Target, a methyltransferase small domain-containing protein from Gammaproteobacteria: MFGAGRIDAGSAMLAACMPAFFAGFDRAPRSLLDLGCGYGYLSVCAGGFGFERIVATDNCAAAIEACKKNAATSGLPIEVIADDCAGSIRDPFDVVLCNPPFHRGFKADSRLGLRFLQTAANRLKPHGQALFVVNQFIPLEKLAASYFESLEVIARDPSFKLMTLSRPRLRY

Starting binder, a 66-residue minibinder: QIFLDSGGSPEERFREEMKQIIKSAKKLELSKKFLRRALRKMLKYATEEEVFPEDLIKAIKKFAKQ

Folding the sequences together gives this model.
């Protein structure tokens, strides 16, 4: 059960991609981070794919409360962690999913979106992949190039585009 | 492996997984490059699990040419 029938259209698009995205891994991915999880829709959807570990994280208390309820209702072992951009989550993951907060216009939120890109790069295993959904107007290809060596737009509609991000660049 | 716990034989699970990938590809109009890459990895997985009947090989090859 998710908040008042308000499943974000970008998150729905990302979730619909999951069978194809996970099939593209050399080995079945075993760990997943839902970065900026909101009410936990992506985490619950991913729970059907045999992950050993799913971590859902967000800094919004109301989102975390709803995410814990939705995870409990699903019966899936989703770890729900209130955290600012995964600051306390140290283990790397095979997968990072993200619908980053570019909602208030590109310039107004670009610093926050860059934090999500940097975090995704820092929390991926070397062979891991991230799947991001953004509004079509966001130049994620340019923004992500500083953090990832490989970027691919794999789907788009009038409102959104889905991108895979891989080969995270080393950070010092 | 995406639907490891879906029940049924290994071949039935592989067929269901393929069905979901094709459904995703049509719904989202996934890029052909990405879809071909995903399907090639599934062929490799099926070979390793010894569950790859000839009709599935033909279907994957036909779809990947689109």
């Amino acid at each position: 059960m998710f908040g008042a029938g308000r499943i974000d259209a970008g998150s729905a698009m990302l979730a619909a991609c999951m069978p194809a995205f996970f099939a593209g891994f050399d080995r079945a991915p075993r760990s997943l981070l839902d970065l900026g999880c909101g009410y936990g829709y992506l985490s619950v959807c991913a729970g059907g794919f045999g992950f050993e570990r799913i971590v859902a994280t967000d800094n919004c208390a109301a989102a975390i409360e709803a995410c814990k309820k939705n995870a409990a209702t699903s019966g899936l072992p989703i770890e729900v962690i209130a955290d600012d951009c995964a600051g306390s989550i140290r283990d790397p993951f095979d997968v990072v999913l993200c619908n980053p907060p570019f909602h208030r216009g590109f310039k107004a939120d670009s610093r926050l979106g860059l934090r999500f890109l940097q975090t995704a790069a820092n929390r991926l295993k070397p062979h891991g992949q991230a799947l991001f959904v953004v509004n079509q107007f966001i130049p994620l290809e340019k923004l992500a190039a500083s953090y990832f060596e490989s970027l691919e737009v794999i789907a788009r509609d009038p409102s959104f585009k889905l991108m895979t991000l891989s080969r995270p660049r080393l950070r010092y | 492996q995406i639907f490891l716990d879906s029940g049924g034989s290994p071949e039935e699970r592989f067929r269901e997984e393929m069905k979901q990938i094709i459904k995703s590809a049509k719904k989202l109009e996934l890029s052909k490059k990405f879809l071909r890459r995903a399907l090639r990895k599934m062929l490799k997985y099926a070979t390793e699990e010894e569950v790859f009947p000839e009709d599935l090989i033909k279907a994957i090859k036909k779809f990947a040419k689109q």

The site combined a largely nonpolar helical stretch of the target, from Met13 to Gly24, with a strand carrying Glu152 and Ile154. The binder met it with its first two helices and the loop between them. All structures and binding outcomes here were computed, and none was measured. Swaps always refer to the binder, and the parent sequence is the best design up to that point.

## Variant 1

Leu28Tyr, Ser31Lys and Thr47Glu were predicted to make the binder inferior to the parent sequence. Tyr28 reached target Asp157 but gave up target Cys17. Lys31 kept the backbone hydrogen bond to target Ile154 while bringing its positive charge near target Arg156, a possible repulsion. Position 47 made no steady contact, and binder Ile21 lost its packing on target Ala20 and Ala23.

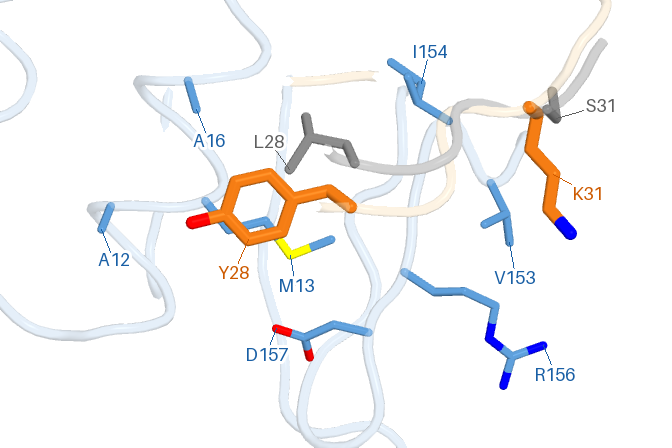
Leu28Tyr and Ser31Lys near target Met13, Ala16, Ile154 and Arg156, with old side chains gray, new ones orange and target residues blue. Throughout, dashed lines are the polar contacts of just the one model drawn; the description keeps to bonds found in a majority of the models.

## Variant 2

The binder was altered by Gln20Gly, Leu30Glu and Lys33Met. Its predicted grip loosened greatly, and no reliable pose emerged. Glycine removed a side chain that had rested on target Pro19 and may have destabilized the first helix. Glutamate put a charge where leucine had grazed nonpolar target Ala20 and Ile154.

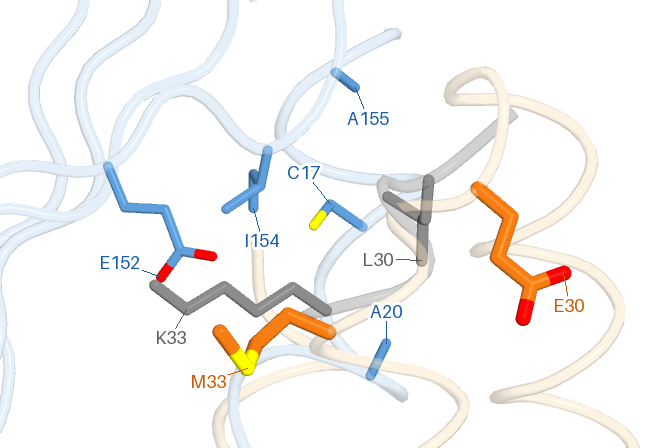
Leu30Glu and Lys33Met, laid onto the earlier pose, near target Ala20, Glu152 and Ile154.

## Variant 3

Ile21Met, Lys27Arg and Leu28Arg gave much weaker computed binding, with no trustworthy placement. Ile21 had covered target Pro19, Ala20 and Ala23, and Leu28 had covered target Met13, Ala16 and Cys17. A charged arginine plausibly suited that greasy patch poorly, though the swaps could not be separated.

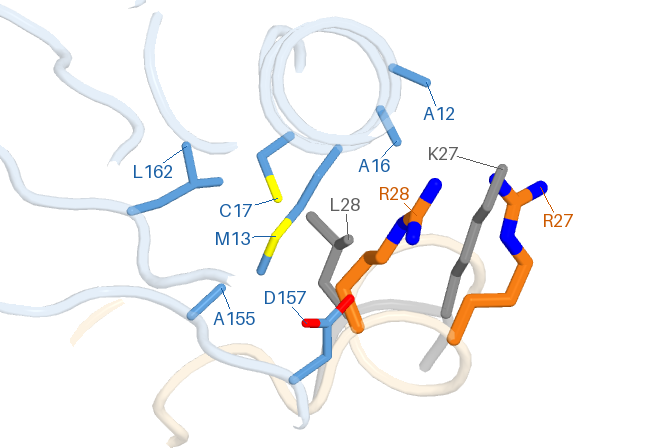
Leu28Arg and Lys27Arg near target Met13, Ala16 and Cys17.

## Variant 4

The Glu29Lys, Phe34Leu and Met42Pro variant was expected to bind about as tightly as the parent sequence. Leu34 held target Ala20 and Ile154 but missed target Phe21, and Lys29 remained peripheral. Pro42 lost target Ala23, which binder Ala38 picked up, perhaps in compensation.

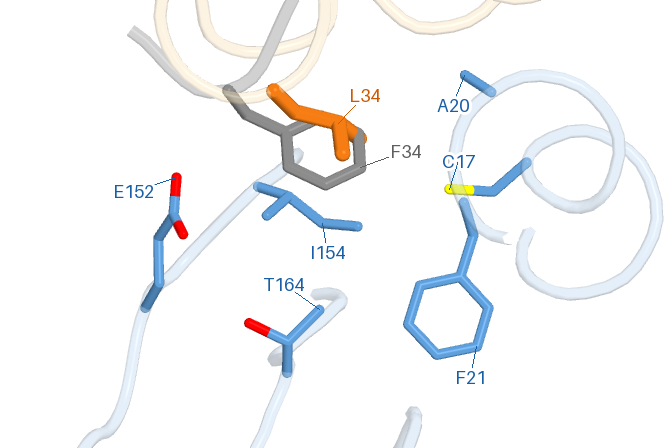
Phe34Leu near target Ala20, Phe21 and Ile154.

## Variant 5

Phe3Met, Glu29Ile and Phe34Tyr left the binder far inferior in predicted binding, without a dependable pose. Positions 3 and 29 had only brushed the target, whereas position 34 lay against target Ala20, Phe21 and Ile154 and now carried a hydroxyl. The earlier contacts did not reveal the cause.

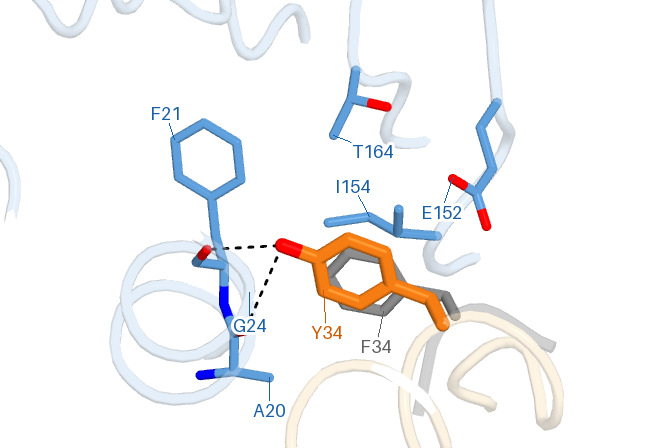
Phe34Tyr near target Ala20, Phe21 and Ile154.

## Variant 6

With Leu28Tyr, Lys33Ser and Tyr45Arg, the modelled grip tightened, and this became the parent sequence. Tyr28 this time kept all of leucine's partners, target Met13, Ala16 and Cys17. Arg45 donated a hydrogen bond to the backbone of target Ala23, where tyrosine had made no steady contact. Ser33 stayed marginal. The long arginine may have helped by extending the interface, but its share was not isolated.

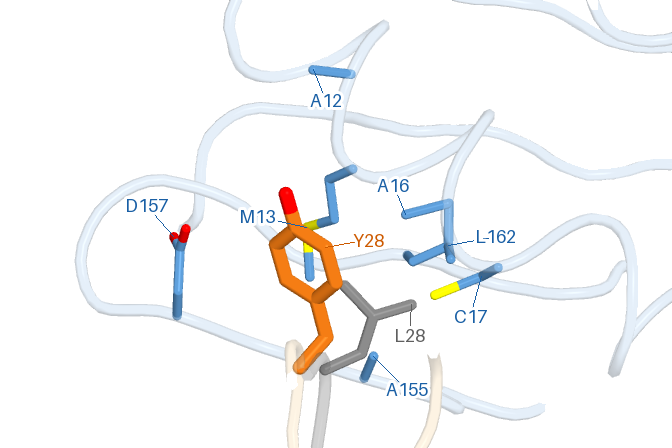
Leu28Tyr near target Met13, Ala16 and Cys17.

## Variant 7

Weaker binding was computed for Ile2Gln, Leu4Phe and Arg45Tyr. None of the new residues held the target steadily. Position 4 lost its packing on target Phe49, and position 45 lost its hydrogen bond to target Ala23. Losing the N-terminal tail's contact and the second helix's together may have explained the decline.

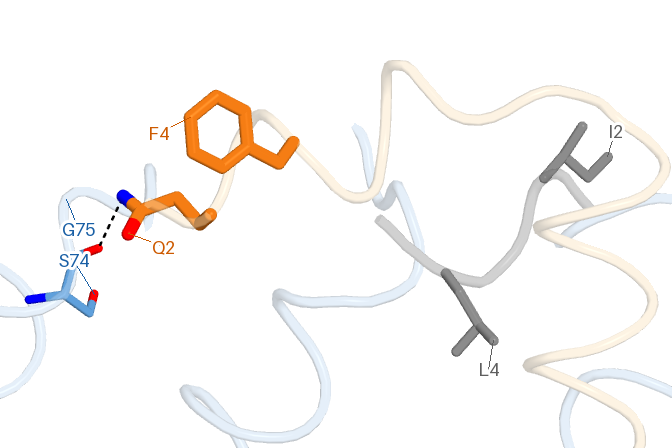
Ile2Gln and Leu4Phe, with the old binder laid onto the new pose, near target Ser74 and Gly75.

## Variant 8

The variant carrying Leu4Glu, Ser31Thr and Lys41Gly was predicted to bind about as well as the parent sequence. Thr31 preserved the hydrogen bond to target Ile154, which ran between backbones and needed no particular side chain. Gly41 gave up a salt bridge to target Asp26, and Glu4 left target Phe49. Neither contact seemed essential, although binder Ala38 gained packing on target Ala20.

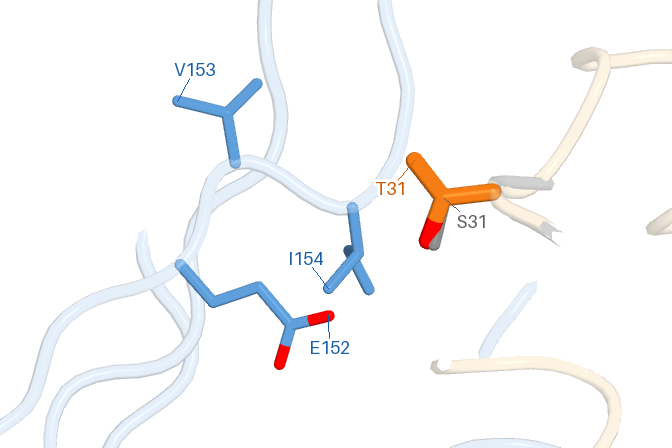
Ser31Thr beside target Glu152, Val153 and Ile154.

## Variant 9

Ser24Leu, Phe34Ala and Lys41Tyr made the binder far inferior to the parent sequence in the prediction, and the pose shifted. Ala34 retained only target Ile154, losing target Ala20, Phe21 and Glu152. Leu24 pressed on target Ala16 and Cys17, while Tyr41 lay on target Ala23. Hollowing out one central position while enlarging another probably spoiled the fit.

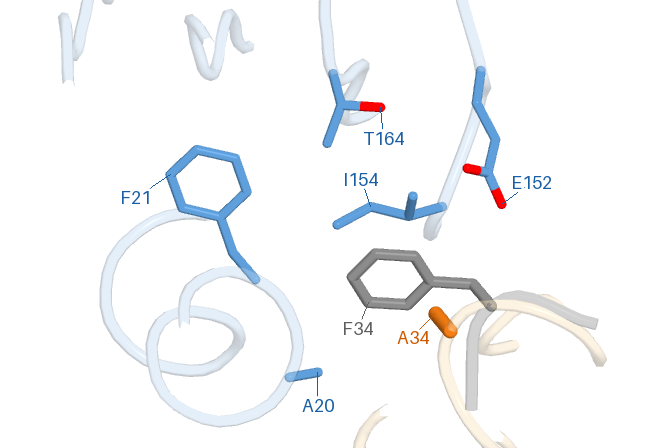
Phe34Ala near target Ala20, Phe21 and Ile154.

## Variant 10

The binder received Phe3Leu, Glu17Met and Lys41Ser. Its computed grip stayed much as it was. Leu3 lost the ring's packing on target Phe22, Ala28, Pro29 and Phe49, but Met17 reached target Pro19 and Phe49, possibly an even trade. Ser41 still hydrogen-bonded to the backbone of target Gly24, and the missing salt bridge again had no evident cost.

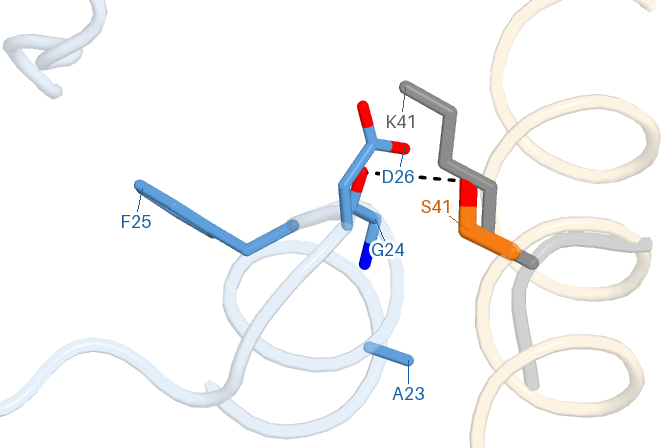
Lys41Ser near target Gly24 and Asp26.

## Variant 11

Computed binding for Ile21Leu, Phe34Leu and Ala38Arg was far weaker, and the binder could not be placed with confidence. Leu34 had been tolerated in variant 4, which pointed toward the other swaps. Ala38 had faced target Ala20, Ala23 and Gly24, probably leaving little room for arginine. Leucine's different branching may also have disturbed the fit at position 21.

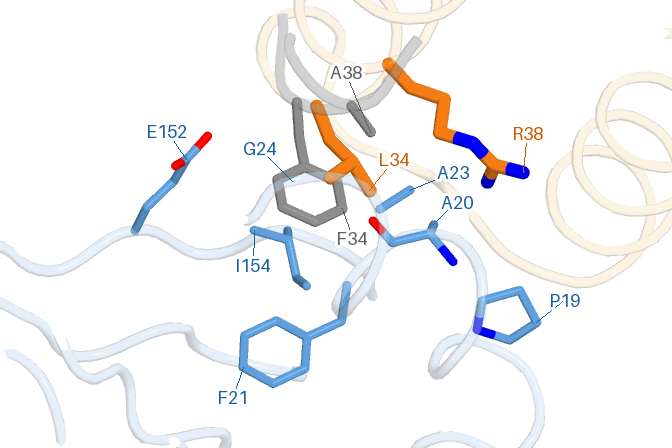
Phe34Leu and Ala38Arg near target Ala20, Phe21, Ala23 and Gly24.

## Variant 12

The Ile2Met, Glu17Thr and Ser24Arg variant was expected to bind less tightly than the parent sequence. Met2 gained packing on target Phe22, Ala28 and Pro29, and Thr17 only skimmed target Pro19. Arg24 traded target Cys17 for packing and a hydrogen bond at target Ala16, while binder Phe34 lost target Phe21. As with leucine, bulk at position 24 may have pushed the helices apart.

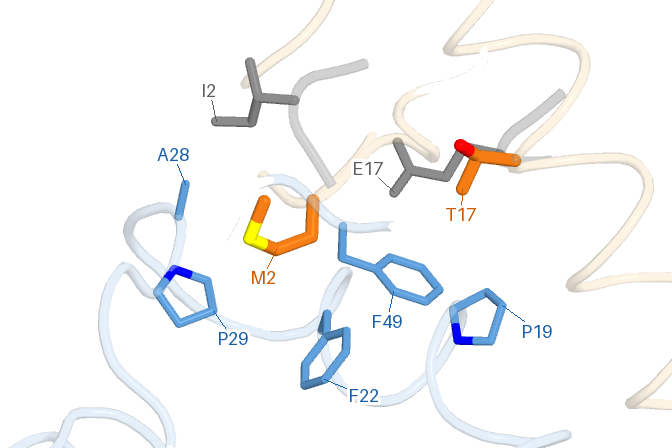
Ile2Met and Glu17Thr, with the old binder laid onto the new pose, near target Pro19, Phe22 and Pro29.

## Variant 13

Leu4Trp, Ser33Asn and Phe34Tyr left predicted binding on par with the parent sequence. Trp4 spread over target Phe22, Pro29 and Phe49, and Asn33 made no lasting contact. Tyr34 hydrogen-bonded to the backbone of target Ala20 and Phe21 while still packing on target Ile154. Tyrosine could therefore fit here despite variant 5, but the added contacts brought no net gain.

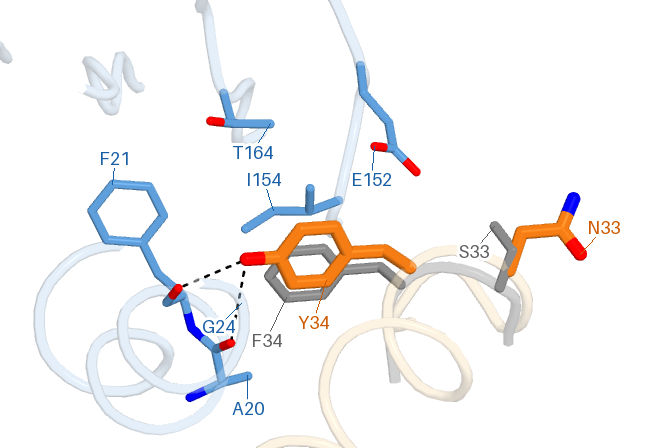
Phe34Tyr and Ser33Asn near target Ala20, Phe21, Glu152 and Ile154.

## Variant 14

After Leu4Tyr, Ser24Ala and Tyr28Val, the modelled grip was essentially unchanged. Tyr4 moved to target Gly48, and Ala24 sat lightly against the target helix. Val28 kept target Met13 and reached target Ala155, while binder Lys27 covered target Ala16. Position 28 apparently could manage with a smaller hydrophobic side chain.

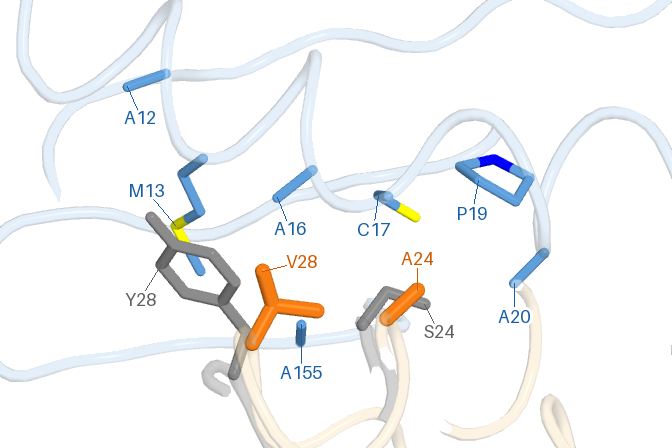
Tyr28Val and Ser24Ala near target Met13, Ala16, Cys17 and Ala155.

## Variant 15

Roughly unaltered binding was computed for Glu17Tyr, Phe34Leu and Lys41Val. Leu34 covered target Ala20, Phe21 and Ile154, suggesting that an aromatic ring was optional. Tyr17 packed on target Pro19, Ala23 and Phe49. That gain may have been offset as Val41, now on target Phe25, lost lysine's polar contacts and binder Arg45 lost its hydrogen bond.

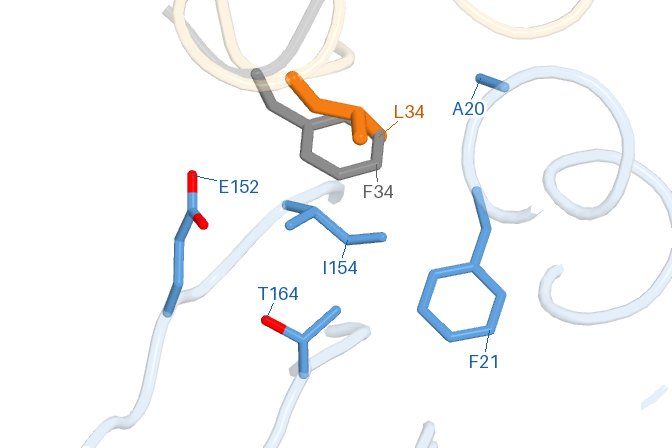
Phe34Leu near target Ala20, Phe21 and Ile154.

## Variant 16

The Glu17Gln, Phe34Met and Arg45Tyr variant was predicted to bind about as tightly as the parent sequence. Met34 maintained nonpolar contact with target Phe21 and Ile154, and Gln17 hydrogen-bonded to the backbone of target Pro19. Tyr45 again lost arginine's bond to target Ala23, so that bond appeared replaceable.

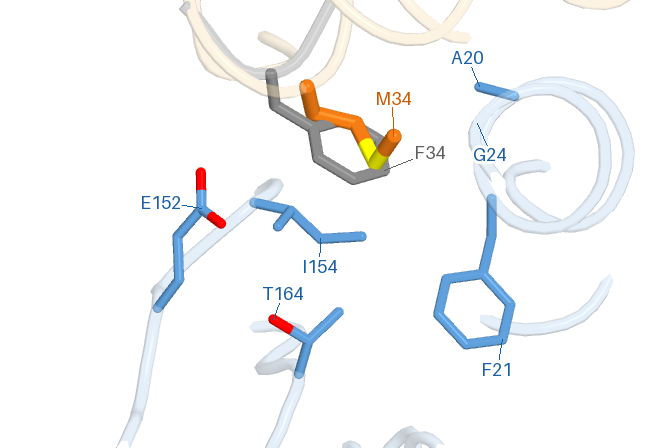
Phe34Met near target Phe21 and Ile154.

## Variant 17

Ser24Ala, Ser31Lys and Lys41Gly made the binder superior in predicted binding, and all three were carried forward. Lys31 kept the backbone bond to target Ile154 and formed a salt bridge with target Glu152, whereas in variant 1 it had sat near target Arg156. Ala24 packed on target Cys17, and Gly41 shed its bridge to target Asp26. Ala24 and Gly41 had each appeared in neutral variants, making the new charge pair a plausible but unproven source of the gain.

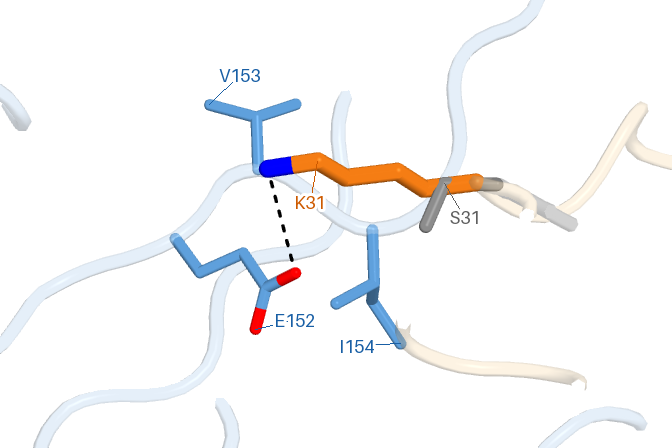
Ser31Lys beside target Glu152, Val153 and Ile154.

## Variant 18

The binder was altered by Glu17Thr, Arg36Lys and Ala64Ile. Its predicted grip tightened, giving a new parent sequence. Thr17 only grazed target Pro19, and positions 36 and 64 had no steady target contact, so the swaps' own contacts did not explain the result. Elsewhere, binder Ile2 and Met42 gained packing on target Ala23, and binder Ala24 on target Ala16.

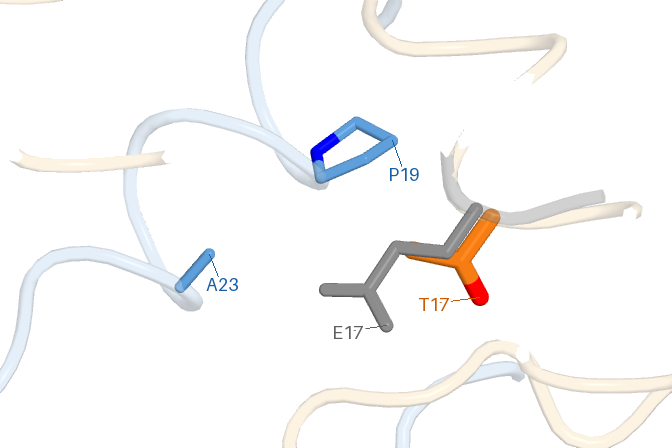
Glu17Thr near target Pro19 and Ala23.

## Variant 19

Lys26Glu, Glu29Gly and Arg37Lys gave weaker computed binding and a different pose. Lys37 kept the positive charge but lost the salt bridge to target Glu152, perhaps lacking arginine's reach and paired hydrogen bonds. Position 26 remained out of contact, while Gly29 lost a faint touch on target Ile154 and may have made the loop more flexible.

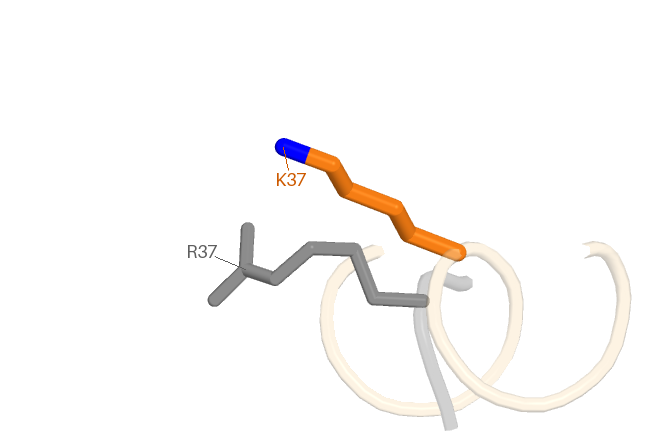
Arg37Lys, with the old binder laid onto the new pose and no target residue close enough to be drawn.

## The final design

The best design was variant 18: QIFLDSGGSPEERFRETMKQIIKAAKKYELKKSFLKRALRGMLKRATEEEVFPEDLIKAIKKFIKQ

It carried Glu17Thr, Ser24Ala, Leu28Tyr, Ser31Lys, Lys33Ser, Arg36Lys, Lys41Gly, Tyr45Arg and Ala64Ile. Its predicted binding was far better than that of the starting binder, and its interface was modelled with confidence.

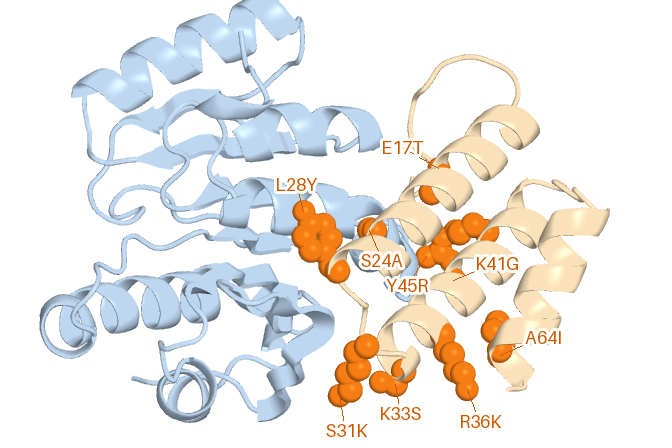
The final complex, with the target pale blue, the binder pale orange and side chains that differ from the start as orange spheres.

## What the target wanted

The predictions favored a nonpolar core. Binder position 34 needed a sizeable hydrophobic side chain against target Phe21 and Ile154: phenylalanine was retained, and leucine, methionine and tyrosine could be tolerated. Tyrosine or another hydrophobic residue suited position 28, over target Met13. Ile21 lay on target Pro19 and Ala20, and both variants replacing it fared badly, though alongside other swaps. Positions 24 and 38 did best with small residues against the target helix.

Around that core, the predictions favored a backbone hydrogen bond from position 31 to target Ile154, with Lys31 and Arg37 both paired with target Glu152. Arg45 supplied helpful-looking but replaceable bonds to the target backbone, and the tail's Ile2 and Leu4 covered target Phe22 and Phe49. Positions 17 and 41 accepted varied side chains.

The swaps to avoid, all inferred from combined changes, were bulk at 24 or 38, alanine at 34, charge at 28 or 30, glycine at 20 and loss of arginine at 37.